User: My target is a globin from Propionibacteriaceae: MLGTADAYDAQSYFDKVGGHDTFAKLIGVFFDGVKDDPELLAMYSHDMVGAEERLLQFFEQYWGGPMTYSRTRGAPRLKMRHMPYKVTPRMRDHWLGCMHRAVTSVELPAEEEFWMRDYIERAADFLVNADE
My starting antibody Fv is: VH: QVQLVQSGAEVKKPGASVKVSCKGSGYSFKFFNIHWVRQAPGQRLEWIGEIFPGLGLTKYNQKFKGRVTLTVDISASTAYMELSSLRSEDTAVYYCARDRVMTLKLRALDIWGQGTLVTVSS VL: DVVMTQSPLSLPVTPGEPASISCRSSQSLLDSDGNTQLNWYLQKPGQSPQLLIYGVSNRASGVPDRFSGSGSGTDFTLKISRVEAEDVGVYYCMQSLQTPYTFGQGTKVEIK

Computed backbone of the complex, before any changes:
């Protein structure tokens, strides 16, 4: 049974789900989906390898893993606030599809899966409507 | 137990800036959006914007575009609202509030800070 | 922007009697997932707003069952089945469907 959001200890997430190996698989499967999606590929094709590295480091840090992202890139802010173009609702939906398939692939425990999917949905909501 | 505690009242001159802090405790700060809402004397509540702490992503009321900046410090469990180019009509109580956002996607502000009075006068 | 209109704006009440507050939105508050994004808040004298009802009819934690919400589309109602002295304050409806999120004018409930 899922606990309340107030009780959940996000600091332990990374280690509980299998650490780096789980997150590397998650982000790898996501980018495999991107490669098969022409619209998403256009967003990432400039530097696919770098984008994968940045997203992996960001996700690991967000969920209680190594602070590599902050040490190399400063405060944890997504570049999306400064993207050169606005992400469309269709692109958001494609992004969500890839990300939810990736979450399924890593077979998270029920509670951790719930929180990851919730996070992804909120991130996607901001992709289209984020200001600055 | 779950609470948001804001910084104290501010008195500012027109043209100045103000930065209000909002510290969350008793819950996992980075999972919940923080909204900012203000109430001028005798006026209805007015939404300023929101921030998703985990990604630092923001949405702003266009009325405030260019004058408001929302930020967070996750390690301190603290959100900030900075409002610049202050005018007398910005005199109001400024609230931070937590969004209850769950998988059910029913959005509401379930925990509110105590409010910060910002007075702008010459 | 979605305009939220409350009535009445002032509601004097006798303790023990029912009270009813109306809120109308300038457009439907139904989202694409089938949820209606309408909330109610109470601001007691000298206090911050507190959440009463979310998603039209769901009571927030700790809210007494004398408070109920109803409505659909653009027309919504908050009812207090038996008003108590601690229920005085200003009641606001709010839409959380689209930015900017907007509030009604408020309904001041006071003991007459």
């Amino acid at each position: 049974m899922l606990g309340t959001a107030d009780a959940y200890d996000a600091q332990s997430y990374f280690d509980k789900v299998g650490g780096h190996d789980t997150f590397a698989k998650l982000i790898g499967v996501f980018f495999d989906g991107v490669k098969d999606d022409p619209e998403l590929l256009a967003m990432y094709s400039h530097d696919m390898v770098g984008a994968e590295e940045r997203l992996l480091q960001f996700f690991e840090q967000y969920w209680g893993g190594p602070m590599t992202y902050s040490r190399t890139r400063g405060a944890p802010r997504l570049k999306m606030r400064h993207m050169p173009y606005k992400v469309t609702p269709r692109m958001r939906d494609h992004w969500l599809g890839c990300m939810h398939r990736a979450v399924t692939s890593v077979e998270l425990p029920a509670e951790e899966e719930f929180w990851m999917r919730d996070y992804i949905e909120r991130a996607a909501d901001f992709l289209v409507n984020a200001d600055e | 137990q779950v609470q948001l505690v804001q910084s104290g009242a501010e008195v500012k001159k027109p043209g100045a800036s103000v930065k209000v802090s909002c510290k969350g405790s008793g819950y996992s700060f980075k999972f919940f959006n923080i909204h900012w809402v203000r109430q001028a004397p005798g006026q209805r509540l007015e939404w300023i914007g929101e921030i998703f702490p985990g990604l630092g992503l923001t949405k702003y009321n266009q009325k405030f575009k260019g004058r408001v900046t929302l930020t967070v410090d996750i390690s301190a469990s603290t959100a900030y609202m900075e409002l610049s180019s202050l005018r007398s009509e910005d005199t109001a109580v400024y609230y931070c509030a937590r969004d209850r956002v769950m998988t059910l996607k029913l959005r509401a502000l379930d925990i509110w800070g105590q409010g910060t009075l910002v007075t702008v006068s010459s | 922007d979605v305009v939220m209109t409350q009535s009445p704006l002032s509601l004097p009440v006798t303790p023990g009697e029912p009270a009813s507050i109306s809120c109308r939105s300038s457009q439907s508050l139904l989202d694409s997932d089938g949820n209606t994004q309408l909330n109610w808040y109470l601001q007691k004298p000298g206090q911050s707003p507190q959440l009463l009802i979310y998603g039209v009819s769901n009571r927030a934690s700790g809210v007494p069952d004398r408070f109920s919400g109803s409505g659909s589309g653009t027309d919504f109602t908050l009812k207090i089945s038996r008003v108590e002295a601690e229920d005085v304050g200003v009641y606001y409806c709010m839409q959380s469907l689209q930015t900017p999120y907007t509030f009604g004018q408020g309904t001041k409930v006071e003991i007459k």
How does it sit on the target?

Expert: All structures and binding effects here are computed estimates, untested by experiment. H: and L: mark the antibody's heavy and light chains, unprefixed residues are the target's, and numbering is sequential along each chain.

In CDR-H1, H:Phe31 lies against Tyr8, Ala10, Tyr62 and Trp63. CDR-H2 covers a largely hydrophobic surface including Tyr119 and Phe126, while H:Lys105 in CDR-H3 pairs with Glu121. Each variant is compared with its parent, the best design so far.

User: H:Met102 grazes Asp118, and H:Leu106 has no lasting contact. Would H:Met102Pro + H:Leu106Asn disrupt binding?

Expert: Yes, predicted binding is severely disrupted, and no reliable pose emerges. Proline may distort CDR-H3, but the two effects cannot be separated.

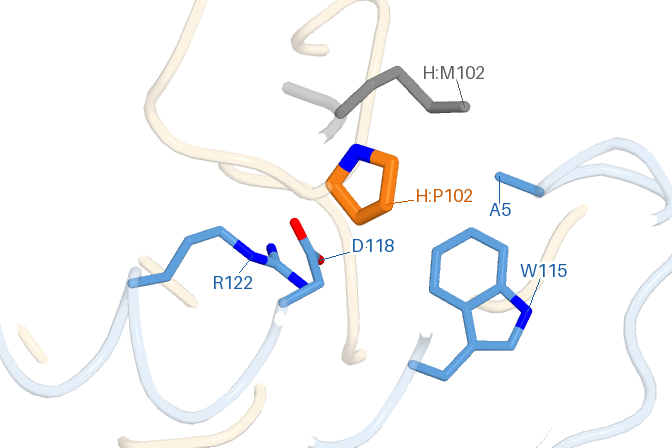
H:Met102Pro overlaid on the parent's pose near Ala5, Trp115, Asp118 and Arg122, with the old side chain gray, the new orange and target residues blue. The close-ups each come from a single predicted structure, whose polar contacts are dashed; a bond that most other predictions lack is treated as absent in the text.

User: Tell me what H:Tyr27Arg + H:Leu55Asp does to affinity. The tyrosine rests on Asp6, the leucine on Phe58, Leu78, Tyr119 and Ala123.

Expert: It lowers predicted affinity and leaves the pose uncertain. Burying a carboxylate among hydrophobic residues is probably costly, though either substitution could contribute.

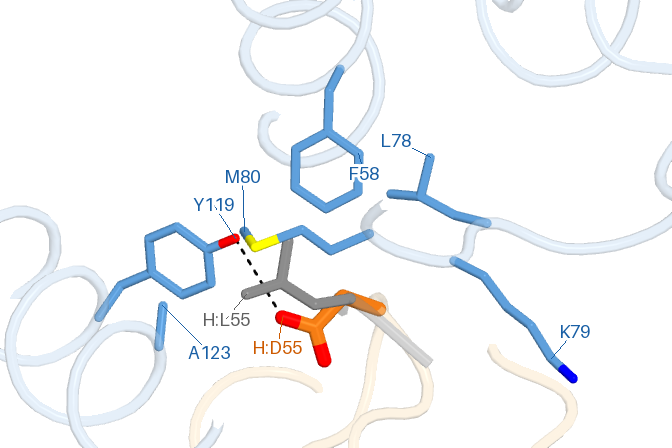
H:Leu55Asp with Phe58, Leu78, Tyr119 and Ala123.

User: H:Glu50 lies against Phe126, and H:Thr103 brushes Phe114 and Asp118. Is binding better after H:Glu50Phe + H:Thr103Asn, or not?

Expert: No, it's predicted to be far worse, with no dependable pose. A bulky ring might crowd Phe126, but neither change is isolated.

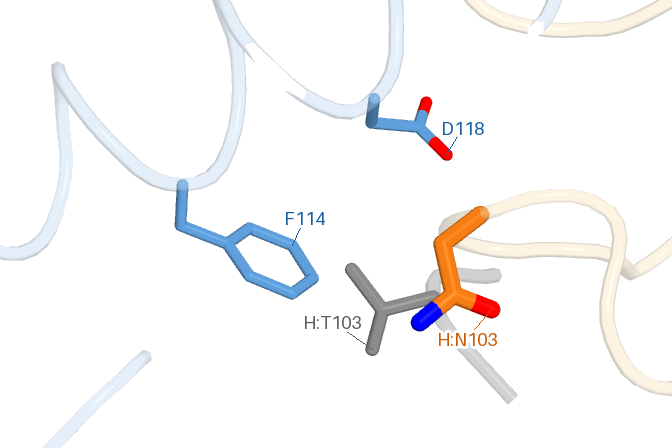
H:Thr103Asn overlaid on the parent's pose, with Phe114 and Asp118.

User: Characterise the binding outcome of H:Arg107Trp. The arginine only just reaches Asp125.

Expert: Improved binding is predicted, so this becomes the parent. The tryptophan makes no stable contact itself. Elsewhere, H:Phe31 and H:Phe32 settle against Trp115 and H:Arg100 pairs with Asp6, while H:Phe31 loses its backbone hydrogen bond to Arg122 and H:Phe32 leaves Ala5. The benefit may be indirect, through loop shape.

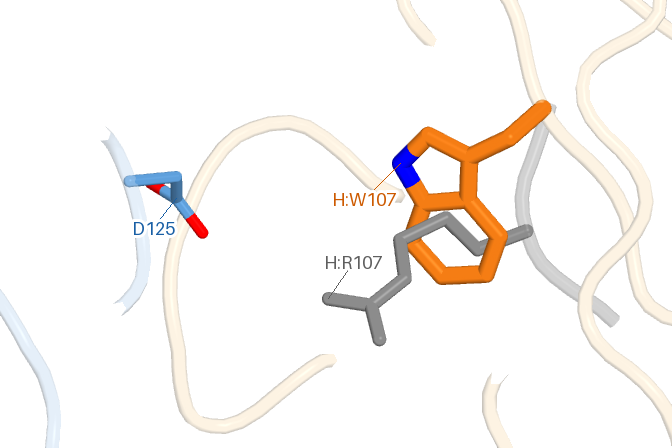
H:Arg107Trp with Asp125.

User: H:Gly26 skims Asp6. Would H:Gly26Gln disrupt binding?

Expert: No, modelled binding looks about the same, and the parent stays. Glutamine only brushes Asp6 and Ala7, suggesting room at this edge. The H:Lys105 salt bridge to Glu121 disappears without evident net cost.

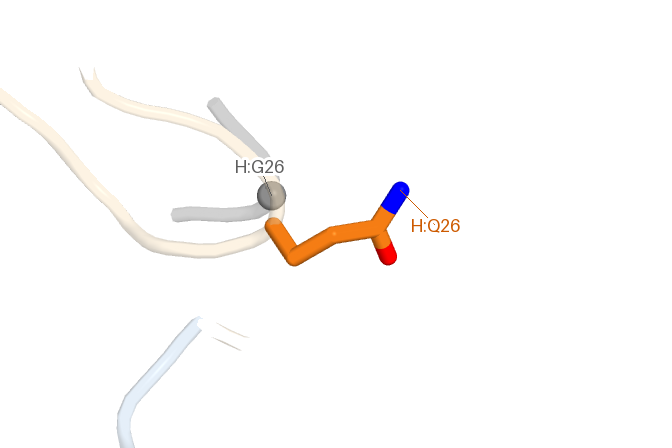
Close-up of H:Gly26Gln.

User: In the parent, H:Asn33 hydrogen-bonds to Arg122. What does H:Asn33Leu do to affinity?

Expert: It sharply lowers computed affinity, and no pose is trustworthy. Leucine is similar in size but its side chain cannot hydrogen-bond, so the polar amide probably matters.

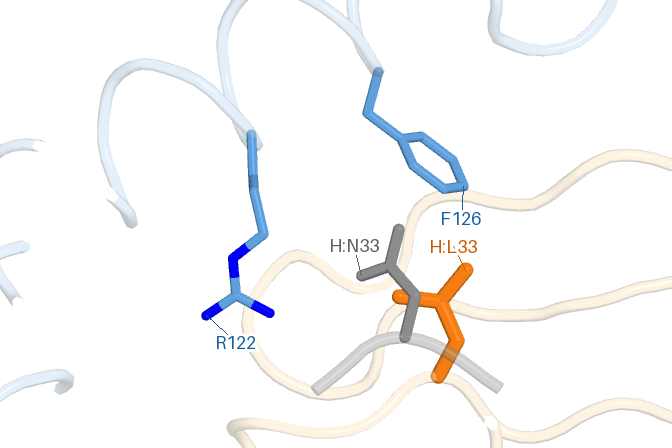
H:Asn33Leu with Arg122 and Phe126.

User: Is binding better after H:Glu50Asp, at the position resting on Phe126?

Expert: No, it's expected to be much worse, with the pose unresolved. Aspartate keeps the charge but is one carbon shorter. Together with the phenylalanine variant, this suggests that glutamate's reach and shape matter.

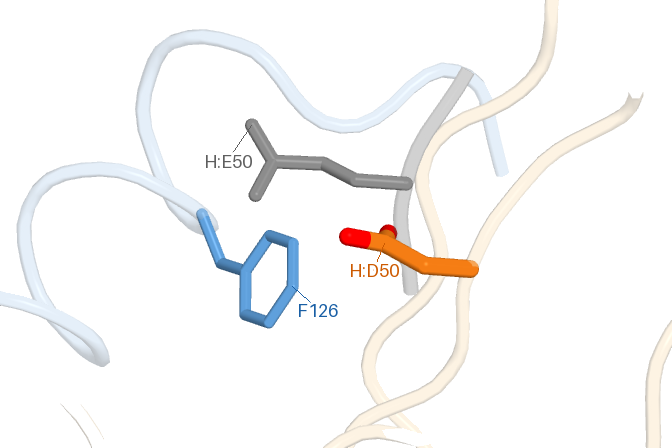
H:Glu50Asp with Phe126.

User: H:Phe52 sits against Tyr119, Arg122 and Phe126. Characterise the outcome of H:Phe52Asp.

Expert: Greatly impaired binding is predicted, without a reliable pose. Aspartate could in principle pair with Arg122, but it probably cannot replace a broad ring packed among aromatic neighbours.

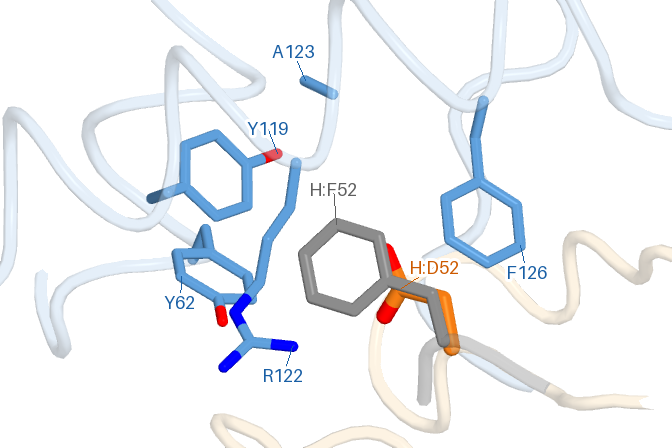
H:Phe52Asp overlaid on the parent's pose, with Tyr119, Arg122 and Phe126.

User: H:Ser28 hydrogen-bonds to the backbone of Tyr8. Would H:Ser28Thr disrupt binding?

Expert: No, it greatly enhances predicted binding and joins H:Arg107Trp in the parent. Threonine keeps the Tyr8 bond and adds a backbone-to-backbone bond with Asp6, while H:Phe31 regains its bond to Arg122. Its branched side chain may steady CDR-H1 while preserving the hydroxyl.

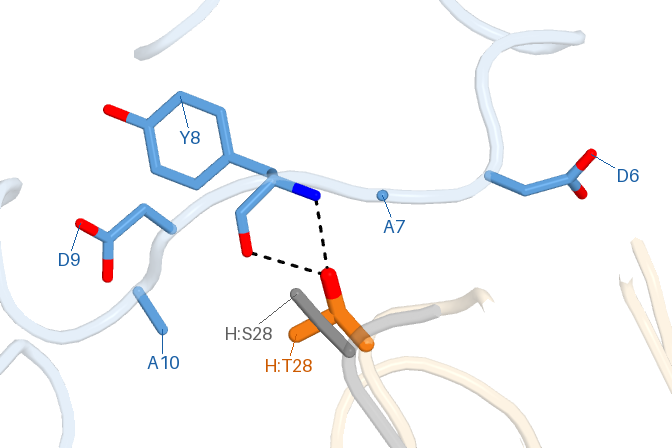
H:Ser28Thr with Asp6 through Ala10.

User: H:Lys59 forms a salt bridge with Asp125 and lies along Phe126 and Asn129. Tell me what H:Lys59Asn does to affinity.

Expert: It lowers expected affinity. Asparagine merely grazes Phe126, probably too short for the packing and lacking the charge for Asp125. In CDR-H3, H:Val101 gains contact with Phe114 and Trp115, and a backbone bond to Arg122 passes from H:Asp99 to H:Arg100, apparently without compensating.

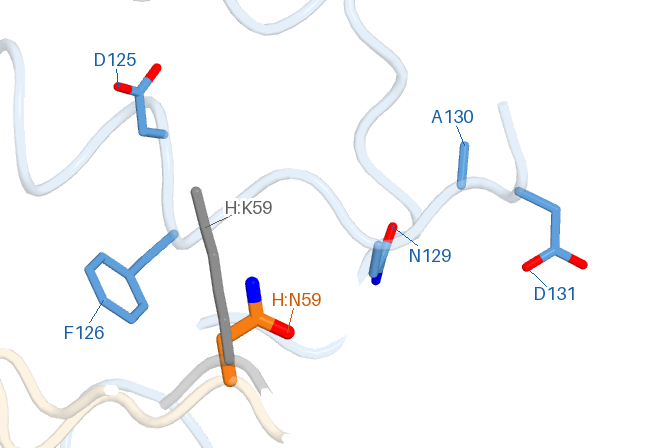
H:Lys59Asn with Asp125, Phe126 and Asn129.

User: H:Lys30 leans on and hydrogen-bonds to Tyr62, and H:Thr58 pairs backbones with Asp131. Is binding better after H:Lys30Ile + H:Thr58Asn, or not?

Expert: No, the prediction is far worse. Isoleucine still touches Tyr62 but loses the hydrogen bonds, and H:Phe31 loses that tyrosine too. Asparagine keeps the Asp131 bond, it and H:Tyr60 reach Glu132, and H:Phe52 adds Ala123. Loosening around Tyr62 may outweigh these gains, though neither substitution is isolated.

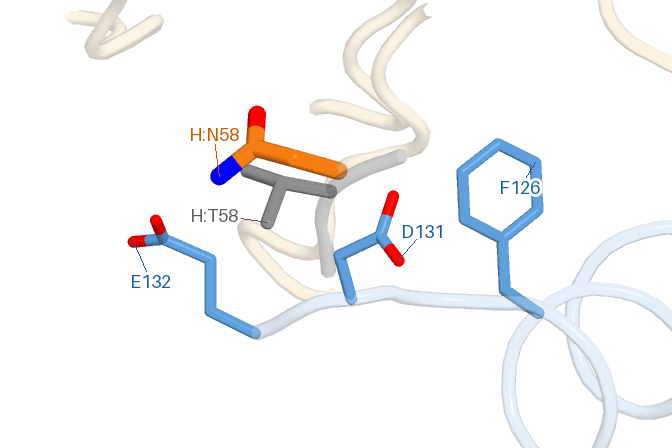
H:Thr58Asn with Phe126, Asp131 and Glu132.

User: Characterise H:Leu55Asp alone. The leucine still contacts Phe58, Leu78, Tyr119 and Ala123.

Expert: Modelled binding is severely impaired, with no settled pose. This substitution is enough by itself, supporting the inference that the hydrophobic patch tolerates a carboxylate poorly.

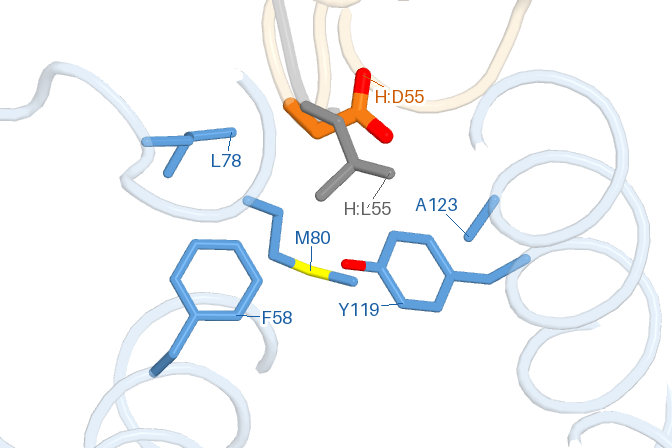
H:Leu55Asp overlaid on the parent's pose, with Phe58, Leu78, Met80, Tyr119 and Ala123.

User: Neither H:Leu104 nor H:Trp107 holds a steady target contact. Would H:Leu104Asp + H:Trp107Arg disrupt binding?

Expert: No, it enhances predicted binding, and both carry forward. The restored arginine forms a salt bridge with Asp125, while the aspartate has no lasting contact. H:Arg100 gains a backbone bond to Arg122, and H:Val101 meets Phe114 and Trp115. The Asp6 contacts of H:Tyr27 and H:Thr28 are lost, as is a salt bridge from H:Lys65 to Asp131.

Since arginine fares worse than tryptophan in the starting design, its value probably depends on context. H:Asp104 may help reposition the loop, but the credit belongs to the pair.

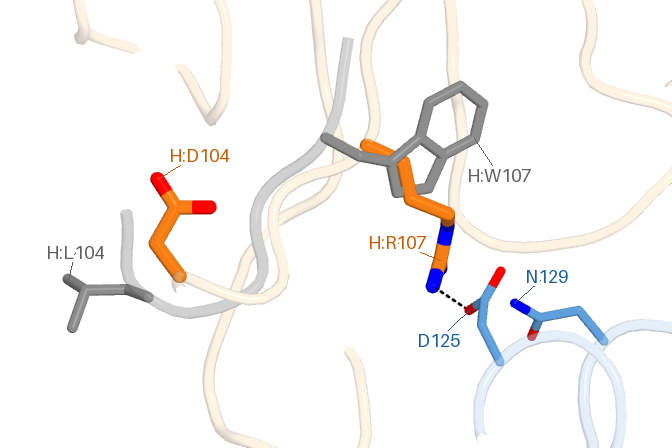
H:Leu104Asp + H:Trp107Arg with Asp125 and Asn129, the earlier binder overlaid on the new pose.

User: H:Lys105 pairs with Glu121 but sits near the like-charged Arg92. L:Asp33 pairs with Arg92 but sits near Asp93. What does H:Lys105Ile + L:Asp33Leu do to affinity?

Expert: It lowers computed affinity steeply, leaving no credible pose. Losing both salt bridges may outweigh any relief from repulsion. The H:Gly26Gln variant tolerates losing the Glu121 bridge, so that loss alone is an unlikely explanation.

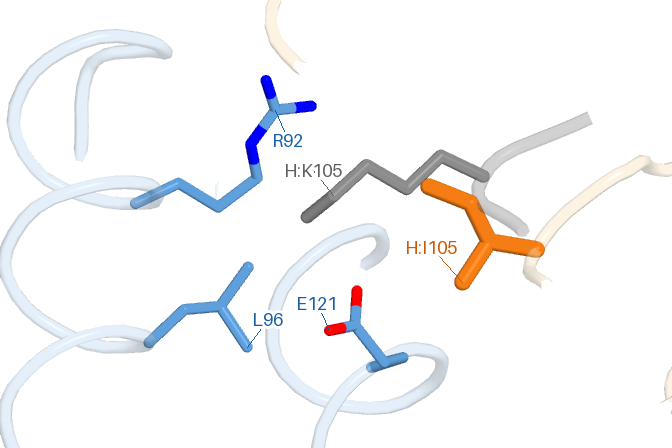
H:Lys105Ile with Arg92, Leu96 and Glu121.

User: H:Met102 now lies against Arg122 and Asp125, its backbone bonded to Asp118. Is binding better after H:Met102Lys?

Expert: No, it's predicted to be worse. Lysine only skims Phe114, Asp118 and Arg122, and H:Asp99 loses its salt bridge to Arg122, although CDR-H1 gains contacts with Asp6. A positive charge beside Arg122 probably unsettles the packing that neutral methionine allows.

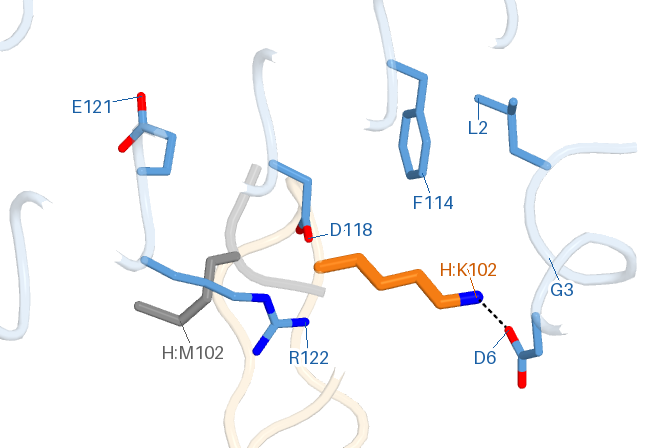
H:Met102Lys with Phe114, Asp118, Glu121 and Arg122.

User: Which design is best overall?

Expert: The one carrying H:Ser28Thr + H:Leu104Asp, with H:Arg107 restored, is predicted to bind far better than the start and has a confidently modelled interface. Its sequence is: VH: QVQLVQSGAEVKKPGASVKVSCKGSGYTFKFFNIHWVRQAPGQRLEWIGEIFPGLGLTKYNQKFKGRVTLTVDISASTAYMELSSLRSEDTAVYYCARDRVMTDKLRALDIWGQGTLVTVSS VL: DVVMTQSPLSLPVTPGEPASISCRSSQSLLDSDGNTQLNWYLQKPGQSPQLLIYGVSNRASGVPDRFSGSGSGTDFTLKISRVEAEDVGVYYCMQSLQTPYTFGQGTKVEIK

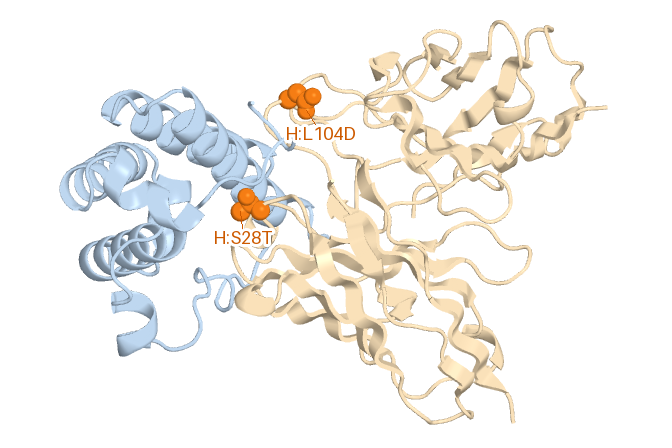
The final complex, with the target pale blue, the binder pale orange and side chains that differ from the start as orange spheres.

User: What does this target want from a binder?

Expert: The predictions favor hydrophobic packing bordered by well-placed polar groups. That means aromatic H:Phe52 against Tyr119 and Phe126, nonpolar H:Leu55 against Phe58 and Leu78, and the full length of H:Glu50 beside Phe126. In CDR-H1, they favor threonine at H:28 for the Tyr8 backbone, with H:Lys30 and H:Phe31 holding Tyr62, though those last two are not tested individually.

Arg122 appears to prefer hydrogen-bonding H:Asn33 and neutral H:Met102 beside it. Asp125 takes the long, positive side chains of H:Lys59 and, in the design with H:Asp104, H:Arg107.

The predictions argue against aspartate in the hydrophobic patch, shorter side chains at H:50 or H:59, leucine at H:33, lysine at H:102, and making both H:Lys105 and L:Asp33 nonpolar.